Notes on a minibinder for an AraC family transcriptional regulator

The target was a transcriptional regulator of the AraC family from Enterobacterales, or possibly one domain of it. Proteins of this family typically bind DNA through helix-turn-helix motifs. The surface facing the binder posed a mixed chemical problem: greasy and aromatic side chains lay among arginines and lysines, with a proline and several polar groups between them. A binder had to bury oily surface while giving the charged and polar groups acceptable partners. Every structure and every change in binding reported here was computed by a prediction model, not measured in a laboratory.

Target sequence: MRRMFLRYTGKTPKEYYLDARLDLALSLLKQQGNSVGEVADTLNFFDSFHFSKAFKHKFGYAPSAVLKNTDQHPTDASPHN

Starting design, a 68-residue minibinder: SSESEEEREEDREEILELIRFARELIRIARRVLRRAERSPSGDPPLIRDLRRRIHRLERLIPELRRLL

The two are predicted to dock like this:
Amino acid sequence: MRRMFLRYTGKTPKEYYLDARLDLALSLLKQQGNSVGEVADTLNFFDSFHFSKAFKHKFGYAPSAVLKNTDQHPTDASPHN
Amino acid sequence: SSESEEEREEDREEILELIRFARELIRIARRVLRRAERSPSGDPPLIRDLRRRIHRLERLIPELRRLL
């Protein structure tokens, strides 16, 4: 049944894949030297804009907020690029 | 019944899609891991986290295959 995975997890396979990528995104953003654009590209998001929207939806804050603790000169720190 | 067979086919398609996604996550994590291992600055917490994630995904795939 299509609902077997939903029955055990409450998520579709695509939602589970998105969640897993966003969890990894948080780990990547905490390391030095990563921009939002680089993380989005590494995790196969269409662009940093779509990544940032999904990230903020899951965590309640933008990816750039994580980078504040590892501040680098901005090459692509904004989700709009 | 035919509804039961259609439900089993949908479940198999769902499981196959999850396996495909798990393999993609492993590819991504391995690529990031290789970069982190080659970096002079290193990042031991990230390396440990990536290895743990890869290990979990590698164990997940055979469990999913048993449901096919």

The starting binder was largely two helices joined by a loop. On its first helix, Leu18, Phe21, Leu25 and Ile28 faced the target's Phe5, Pro13, Lys14, Tyr17, Ala20 and Leu43. On its second helix, Leu46 lay against target Leu28 and Gln31, while Asp49 and Arg53 hydrogen-bonded to target Ser27.

The first mutant, R8D/E17S/R35G, was predicted to bind worse than the starting design, which was kept. All three mutations were on the first helix. Arg8 had no steady partner, and Asp8 gained only a faint contact with target Arg2. Ser17 still touched target Pro13, as Glu17 had. Arg35 had hydrogen-bonded to target Thr42, and glycine, with no side chain, could not. That loss may have contributed, but the three mutations were not separated.

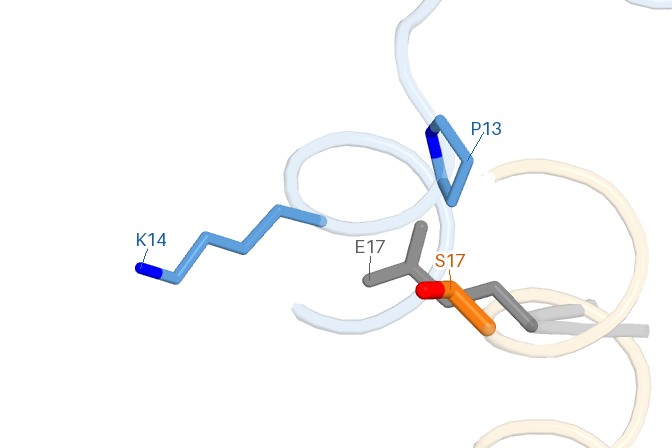
Close-up of E17S near target residues Pro13 and Lys14, with the old side chain gray, the new one orange and the target blue. The close-ups each come from a single predicted structure, whose polar contacts are dashed; some don't hold up in repeat predictions, and the text doesn't count them.

D11N/F21L came next, and its modelled interaction was much weaker, so the starting design remained the best so far. Phe21, in the middle of the first helix, had covered target Pro13, Lys14 and Tyr17; Leu21 kept the proline and tyrosine but lost the lysine. Asn11 gained a hydrogen bond to the backbone of target Met4, where Asp11 had made only faint contacts. The likeliest reason for the decline was the loss of the aromatic ring, although D11N was changed at the same time.

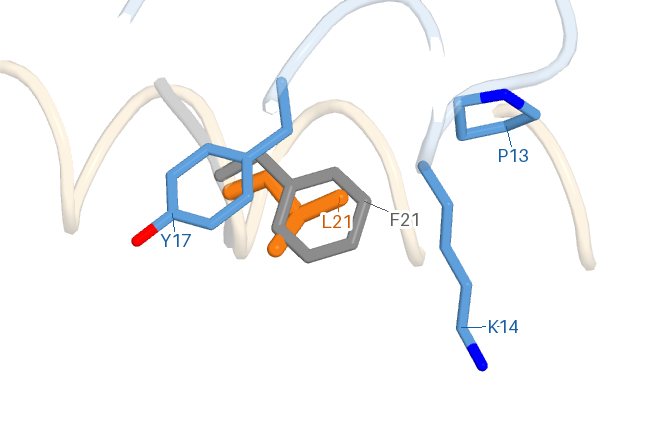
Close-up of F21L near target residues Pro13, Lys14 and Tyr17.

F21I/L46H was also a much poorer predicted binder than the starting design and was set aside. Ile21 again touched target Pro13 and Tyr17 but not Lys14. At the start of the second helix, Leu46 had rested on target Leu28 and Gln31; His46 turned up beside target Lys30 instead. Exchanging an oily side chain for a polar one next to a lysine was probably unfavorable, but the result cannot be divided between the two positions.

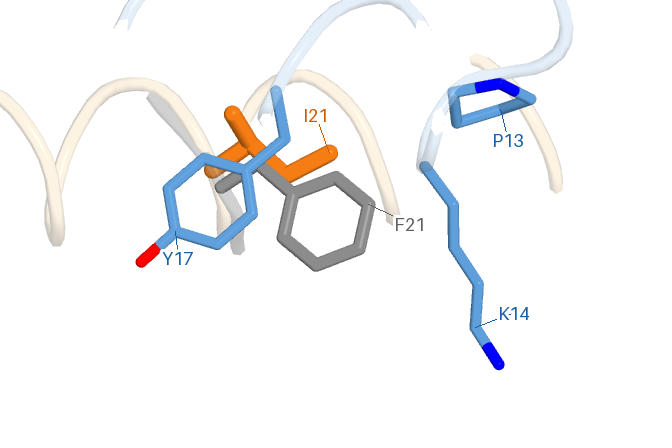
Close-up of F21I near target residues Pro13, Lys14 and Tyr17.

With D11N/F21A, the predicted binding was worse than that of the starting design, which again stood. Ala21 reached only target Tyr17, and Asn11 brushed target Arg2 and Arg3. Losing the ring again fits the direction of the change. The contacts do not explain why this small side chain fared less badly than leucine had alongside the same D11N mutation.

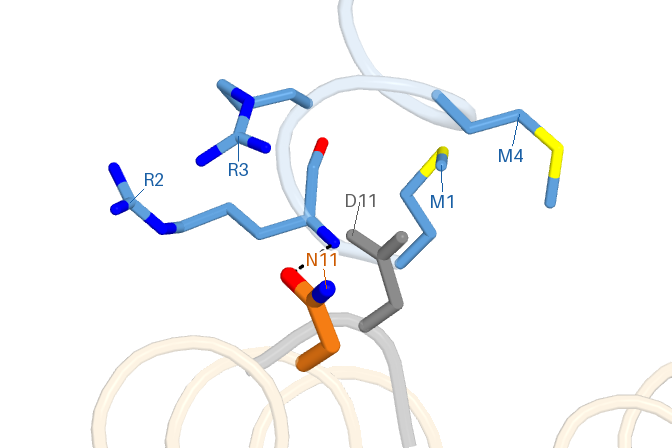
Close-up of D11N near target residues Met1, Arg2, Arg3 and Met4.

In the mutant D11N/L25Q, the modelled interaction was much weaker, and the starting design was retained. Leu25, one helical turn beyond Phe21, had been buried against target Tyr17 and Ala20. With glutamine there, the model could not place the binder reliably, so no new contacts can be read. A polar side chain in a greasy spot is a plausible cause, with D11N as a second possible contributor.

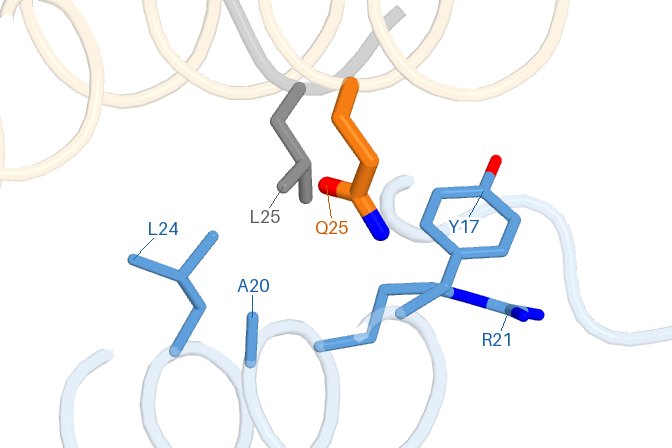
Close-up of L25Q near target residues Tyr17, Ala20, Arg21 and Leu24.

The mutant E3M/L46F/L57K was predicted to bind better than the starting design, and all three mutations were carried forward. Phe46 covered target Ser27 and Gln31, whereas Leu46 had covered Leu28 and Gln31. Positions 3, near the binder's start, and 57, on the second helix, had no steady target contact before or after. The hydrogen bond from Asp49 to target Ser27 was lost. The larger aromatic surface at position 46 may have helped, but the mutations were made together, so the gain cannot be assigned to it.

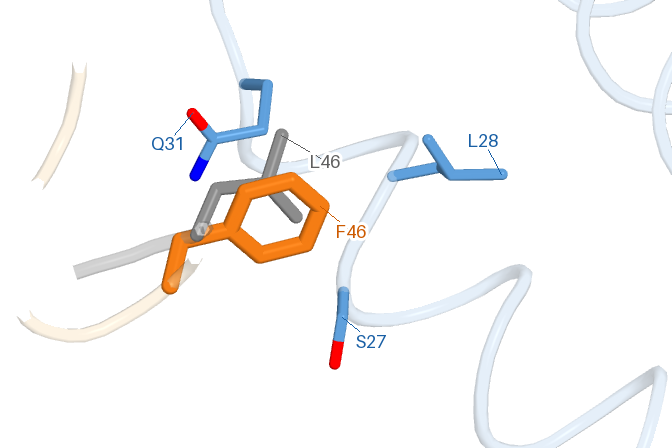
Close-up of L46F near target residues Ser27, Leu28 and Gln31.

Against this new best design so far, E17M/L68V was predicted to bind about equally well, and neither mutation was kept. Met17 lay on target Pro13 just as Glu17 had. Position 68, at the binder's very end, touched nothing steadily with either side chain. Leu18 gained a contact with target Tyr16. An unchanged proline contact is consistent with the unchanged prediction.

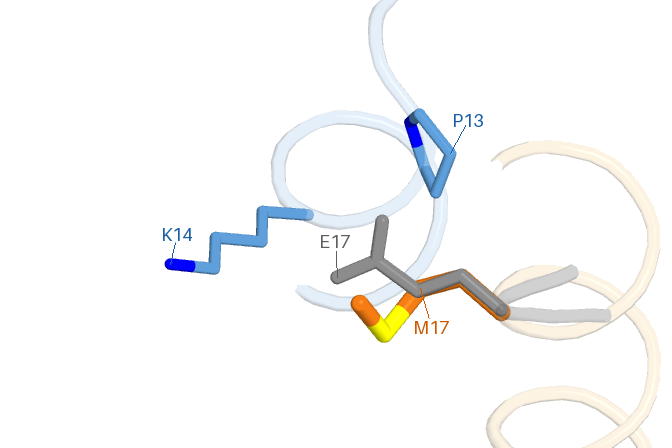
Close-up of E17M near target residues Pro13 and Lys14.

E14G/D43T/L67E left the predicted binding essentially level, and the best design so far was not replaced. Glu14, on the first helix, had covered target Leu6 and Pro13; Gly14 only grazed the proline. Asp43, in the loop, had hydrogen-bonded to target Gln31, a bond Thr43 did not make. Leu67, near the end of the second helix, had touched target Arg2, and Glu67 had no steady partner. Leu18 exchanged target Phe5 for Tyr16. The contacts do not show why so many losses cost so little.

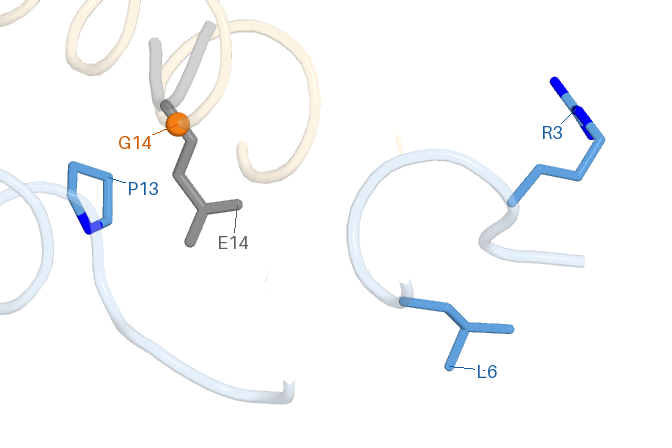
Close-up of E14G near target residues Arg3, Leu6 and Pro13.

For L18G/I28M, the modelled interaction was stronger, and both mutations entered the best design so far. On the first helix, Gly18 gave up most of Leu18's contact with target Phe5 and Pro13. Met28, farther along, kept Ile28's contact with target Leu43 and added Arg21. Elsewhere, Asp11 now hydrogen-bonded to the backbone of target Arg3 and Met4, and Leu60 reached target Tyr8, while Arg31 lost a hydrogen bond to the backbone of Thr42. Methionine's longer oily side chain may explain its wider reach, but the separate effects of the two mutations are unknown.

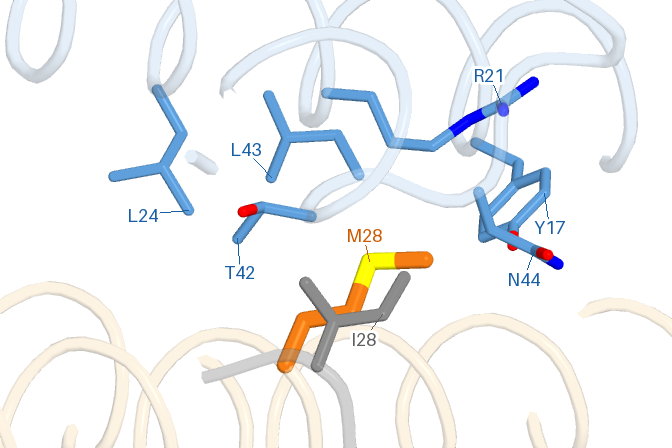
Close-up of I28M near target residues Tyr17, Arg21, Leu24, Thr42, Leu43 and Asn44.

Measured against that design, E14R/L60F was predicted to bind about as well, and it was not adopted. Glu14 had touched target Phe5 and Pro13; Arg14 kept only the proline. On the second helix, Leu60 had covered target Tyr8 and Tyr16, and the larger Phe60 also reached Thr9 and His80. More contact did not bring a better prediction, perhaps because the loss at position 14 offset it.

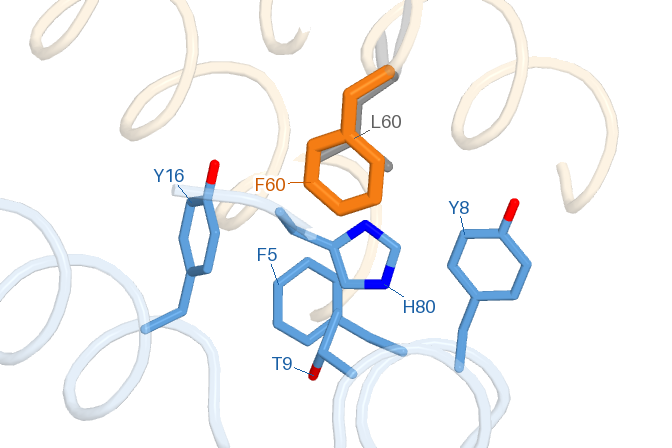
Close-up of L60F near target residues Phe5, Tyr8, Thr9, Tyr16 and His80.

The mutant E63D/L67M was computed to be no better or worse than the best design so far, which was kept. Both positions were near the end of the second helix. Asp63 preserved Glu63's hydrogen bond to target Tyr8, and Met67 covered target Met4 and Tyr8 as Leu67 had. Asp11 lost its contacts with Met4. Both replacements were conservative, one in charge and the other in oiliness, which probably explains the small effect.

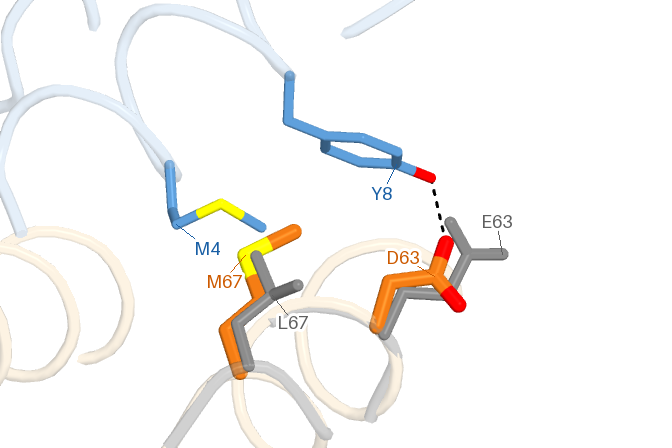
Close-up of L67M and E63D near target residues Met4 and Tyr8.

E7L/K57R/L64N was a poorer predicted binder, and the best design so far stood. Position 7, near the start of the first helix, had no steady target contact with either residue. On the second helix, Lys57 had hydrogen-bonded to the backbone of target Asn81, but Arg57 only skimmed Tyr16 and Ala20. Leu64 had rested on target Phe5; Asn64 hardly met it. The binder also shifted, and Asp11 exchanged its bonds to the backbone of Arg3 and Met4 for a salt bridge with target Arg7. Placing a polar side chain against Phe5 was one likely cost among several changes.

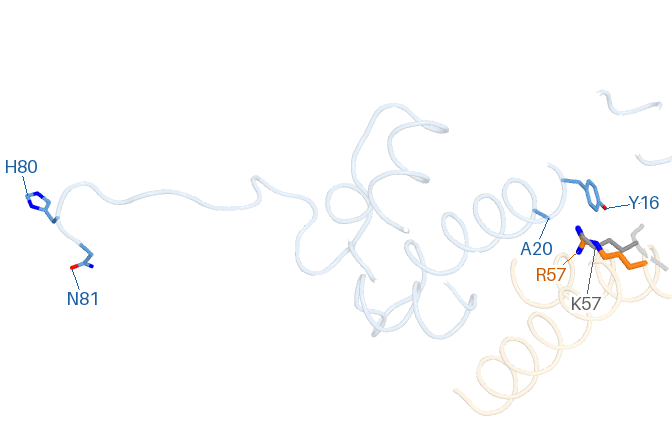
Close-up of K57R near target residues Tyr16, Ala20, His80 and Asn81.

With E14M/G18L/R31L, the predicted binding was again worse, and the mutations were dropped. All three lay on the first helix. Met14 covered target Leu6 and Pro13, and Leu18 lay on Pro13 and Tyr16. Leu31 lost Arg31's slight contact with Thr42. Meanwhile, Asp11 lost its contacts with Met4, and Leu60 lost Tyr8. The added oily contacts may not have made up for those losses, though the combination hides which mutation mattered.

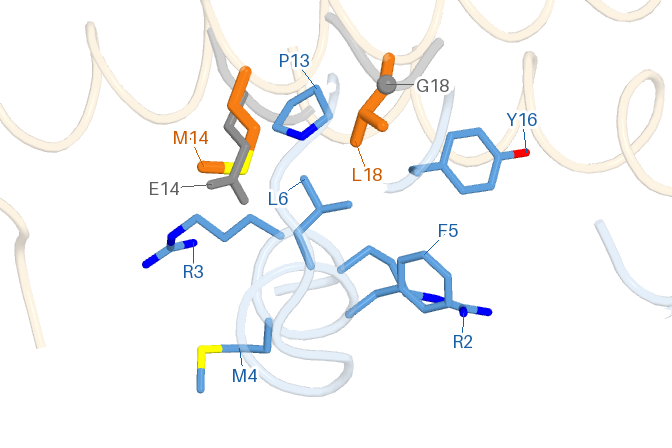
Close-up of E14M and G18L near target residues Arg2, Arg3, Met4, Phe5, Leu6, Pro13 and Tyr16.

L25V/M28R/L64G was predicted to bind much worse than the best design so far, which stayed in place. Before the change, Leu25 had covered target Tyr16, Tyr17 and Ala20, Met28 had covered Arg21 and Leu43, and Leu64 had covered Phe5. Afterwards the model offered no dependable placement for the binder. Arg28 would have brought positive charge toward target Arg21, while valine and glycine removed oily bulk; any of these could have contributed.

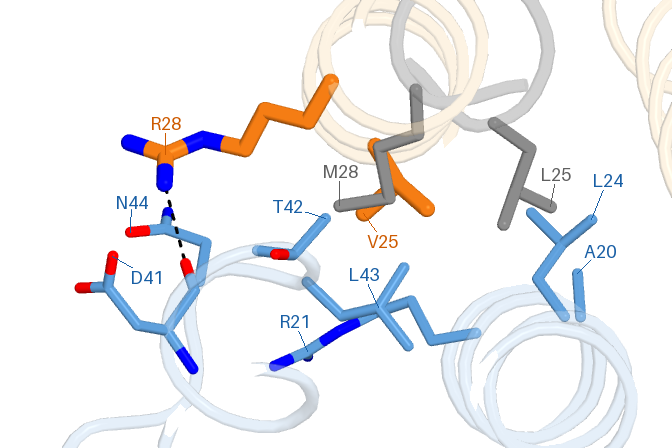
Close-up of M28R and L25V near target residues Ala20, Arg21, Leu24, Asp41, Thr42, Leu43 and Asn44.

For E14S/L67I, the model predicted nearly unchanged binding, and the best design so far was left as it was. Ser14 made only light contact with target Phe5 and Pro13, which Glu14 had covered more fully. Ile67 kept Leu67's contact with Met4 but lost Tyr8. The interface apparently tolerated a smaller side chain at 14 and a differently shaped oily one at 67.

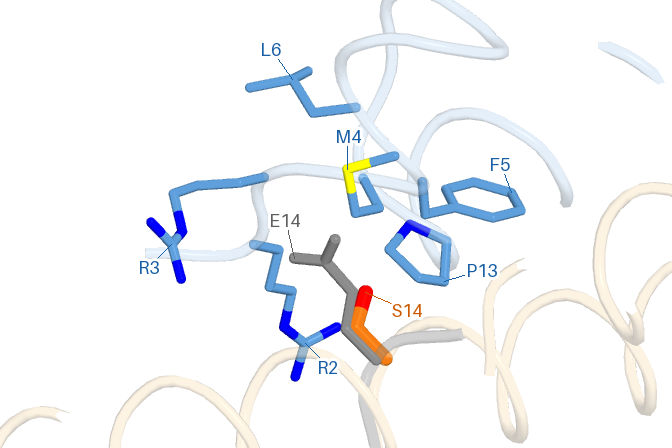
Close-up of E14S near target residues Arg2, Arg3, Met4, Phe5, Leu6 and Pro13.

The modelled interaction became much weaker in L60I/L64R, and neither mutation was retained. These neighbors on the second helix had covered target Tyr8 and Tyr16 (Leu60) and Phe5 (Leu64). Neither Ile60 nor Arg64 held a steady contact, the binder moved, and Asp11 lost its bonds to the backbone of Arg3 and Met4. Putting a charged residue where leucine had met Phe5 was a likely cause, although L60I may have added to it.

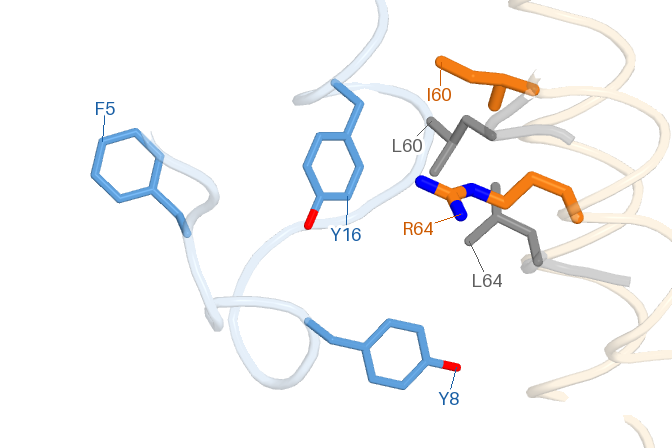
Close-up of L60I and L64R near target residues Phe5, Tyr8 and Tyr16.

E17Q/V32W/R56K matched the best design so far in predicted binding and did not displace it. Gln17 stayed on target Pro13. Val32, late in the first helix, had touched target Leu28; the much larger Trp32 also met Asn34, Glu38 and Thr42, with a hydrogen bond to Thr42. Arg56, on the second helix, had only slight contacts with Pro79 and Asn81, and Lys56 had none that held. Arg53 lost its hydrogen bond to Ser27 while Asp49 gained one. The contacts do not settle why tryptophan's broader reach brought no predicted gain.

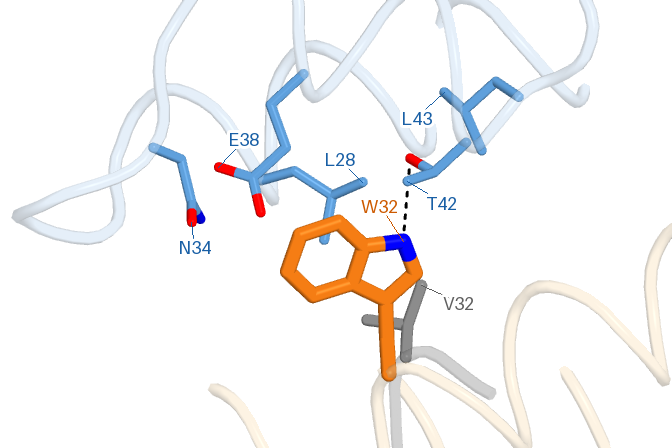
Close-up of V32W near target residues Leu28, Asn34, Glu38, Thr42 and Leu43.

Predicted binding was about the same for E17D/F46Y/L60A, so the best design so far was unchanged. Asp17 remained on target Pro13, and Tyr46 covered Ser27 and Gln31 as Phe46 had. Ala60 lost Leu60's contacts with Tyr8 and Tyr16, but Leu64 now reached Tyr8. That new contact may have compensated in part, and the aromatic ring at 46 was preserved.

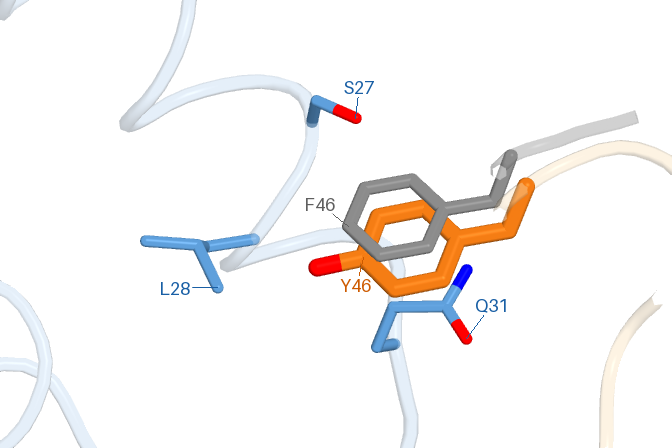
Close-up of F46Y near target residues Ser27, Leu28 and Gln31.

F46Y/L64M/L67I was likewise an equal predicted binder, and its mutations were not taken up. Tyr46 again rested on target Ser27 and Gln31. Met64 kept Phe5 and added Tyr8, whereas Ile67 held Met4 but lost Tyr8. Asp11 no longer lay against Met4, though its backbone hydrogen bonds remained. Oily side chains at 64 and 67 and an aromatic one at 46 had all been preserved, in keeping with the level result.

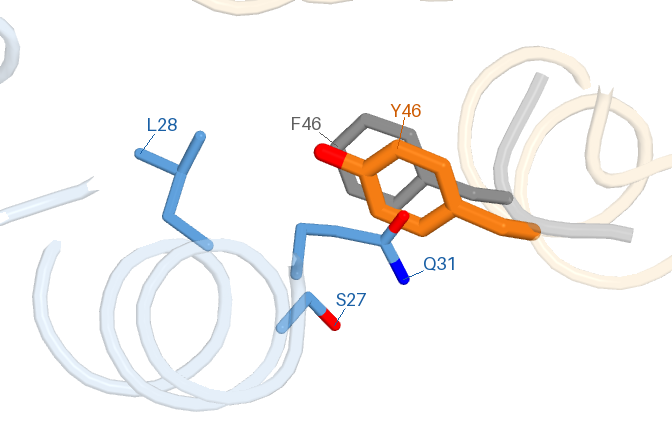
Close-up of F46Y near target residues Ser27, Leu28 and Gln31.

The best design overall was therefore the starting binder carrying E3M, L18G, I28M, L46F and L57K. It was predicted to bind far better than the starting design, and its interface was modelled with confidence.

Final design: SSMSEEEREEDREEILEGIRFARELIRMARRVLRRAERSPSGDPPFIRDLRRRIHRKERLIPELRRLL

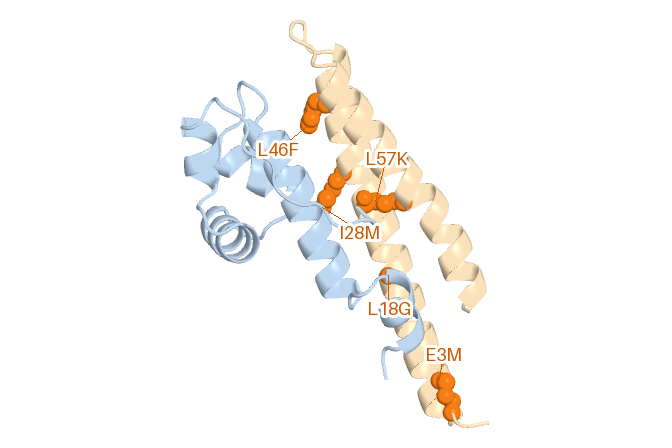
The whole final complex, with the target pale blue, the binder pale orange and the side chains that differ from the start shown as orange spheres.

The predictions favor a binder that presents a continuous oily face to this target. At binder position 21, they favor phenylalanine against target Pro13, Lys14 and Tyr17: leucine, isoleucine and alanine all accompanied weaker predictions, though always with a second mutation. Position 25 appears to need leucine against Tyr16, Tyr17 and Ala20, since mutants with glutamine or valine did much worse. Methionine suits position 28, beside Arg21 and Leu43, and arginine there is best avoided, although neither was isolated. An aromatic residue is favored at 46, where phenylalanine and tyrosine seemed interchangeable beside Ser27 and Gln31. Position 64 favors leucine or methionine against Phe5; asparagine, glycine and arginine all appeared in poorer mutants.

Polar partners matter around that core. Asp11 is worth keeping for the backbone of Arg3 and Met4, Arg35 for Thr42, Arg53 for Ser27 and Lys57 for the backbone of Asn81, though none of these contacts was proved essential on its own. Glu63 or Asp63 can serve Tyr8. Other positions look forgiving: 17 accepted methionine, glutamine or aspartate, and 14 accepted glycine, arginine or serine, without a clear predicted change. Position 60 tolerated phenylalanine or alanine, and position 67 tolerated several replacements. Above all, the predictions advise against polar or charged side chains in the oily core, and against assuming that a larger side chain with more contacts will bind better.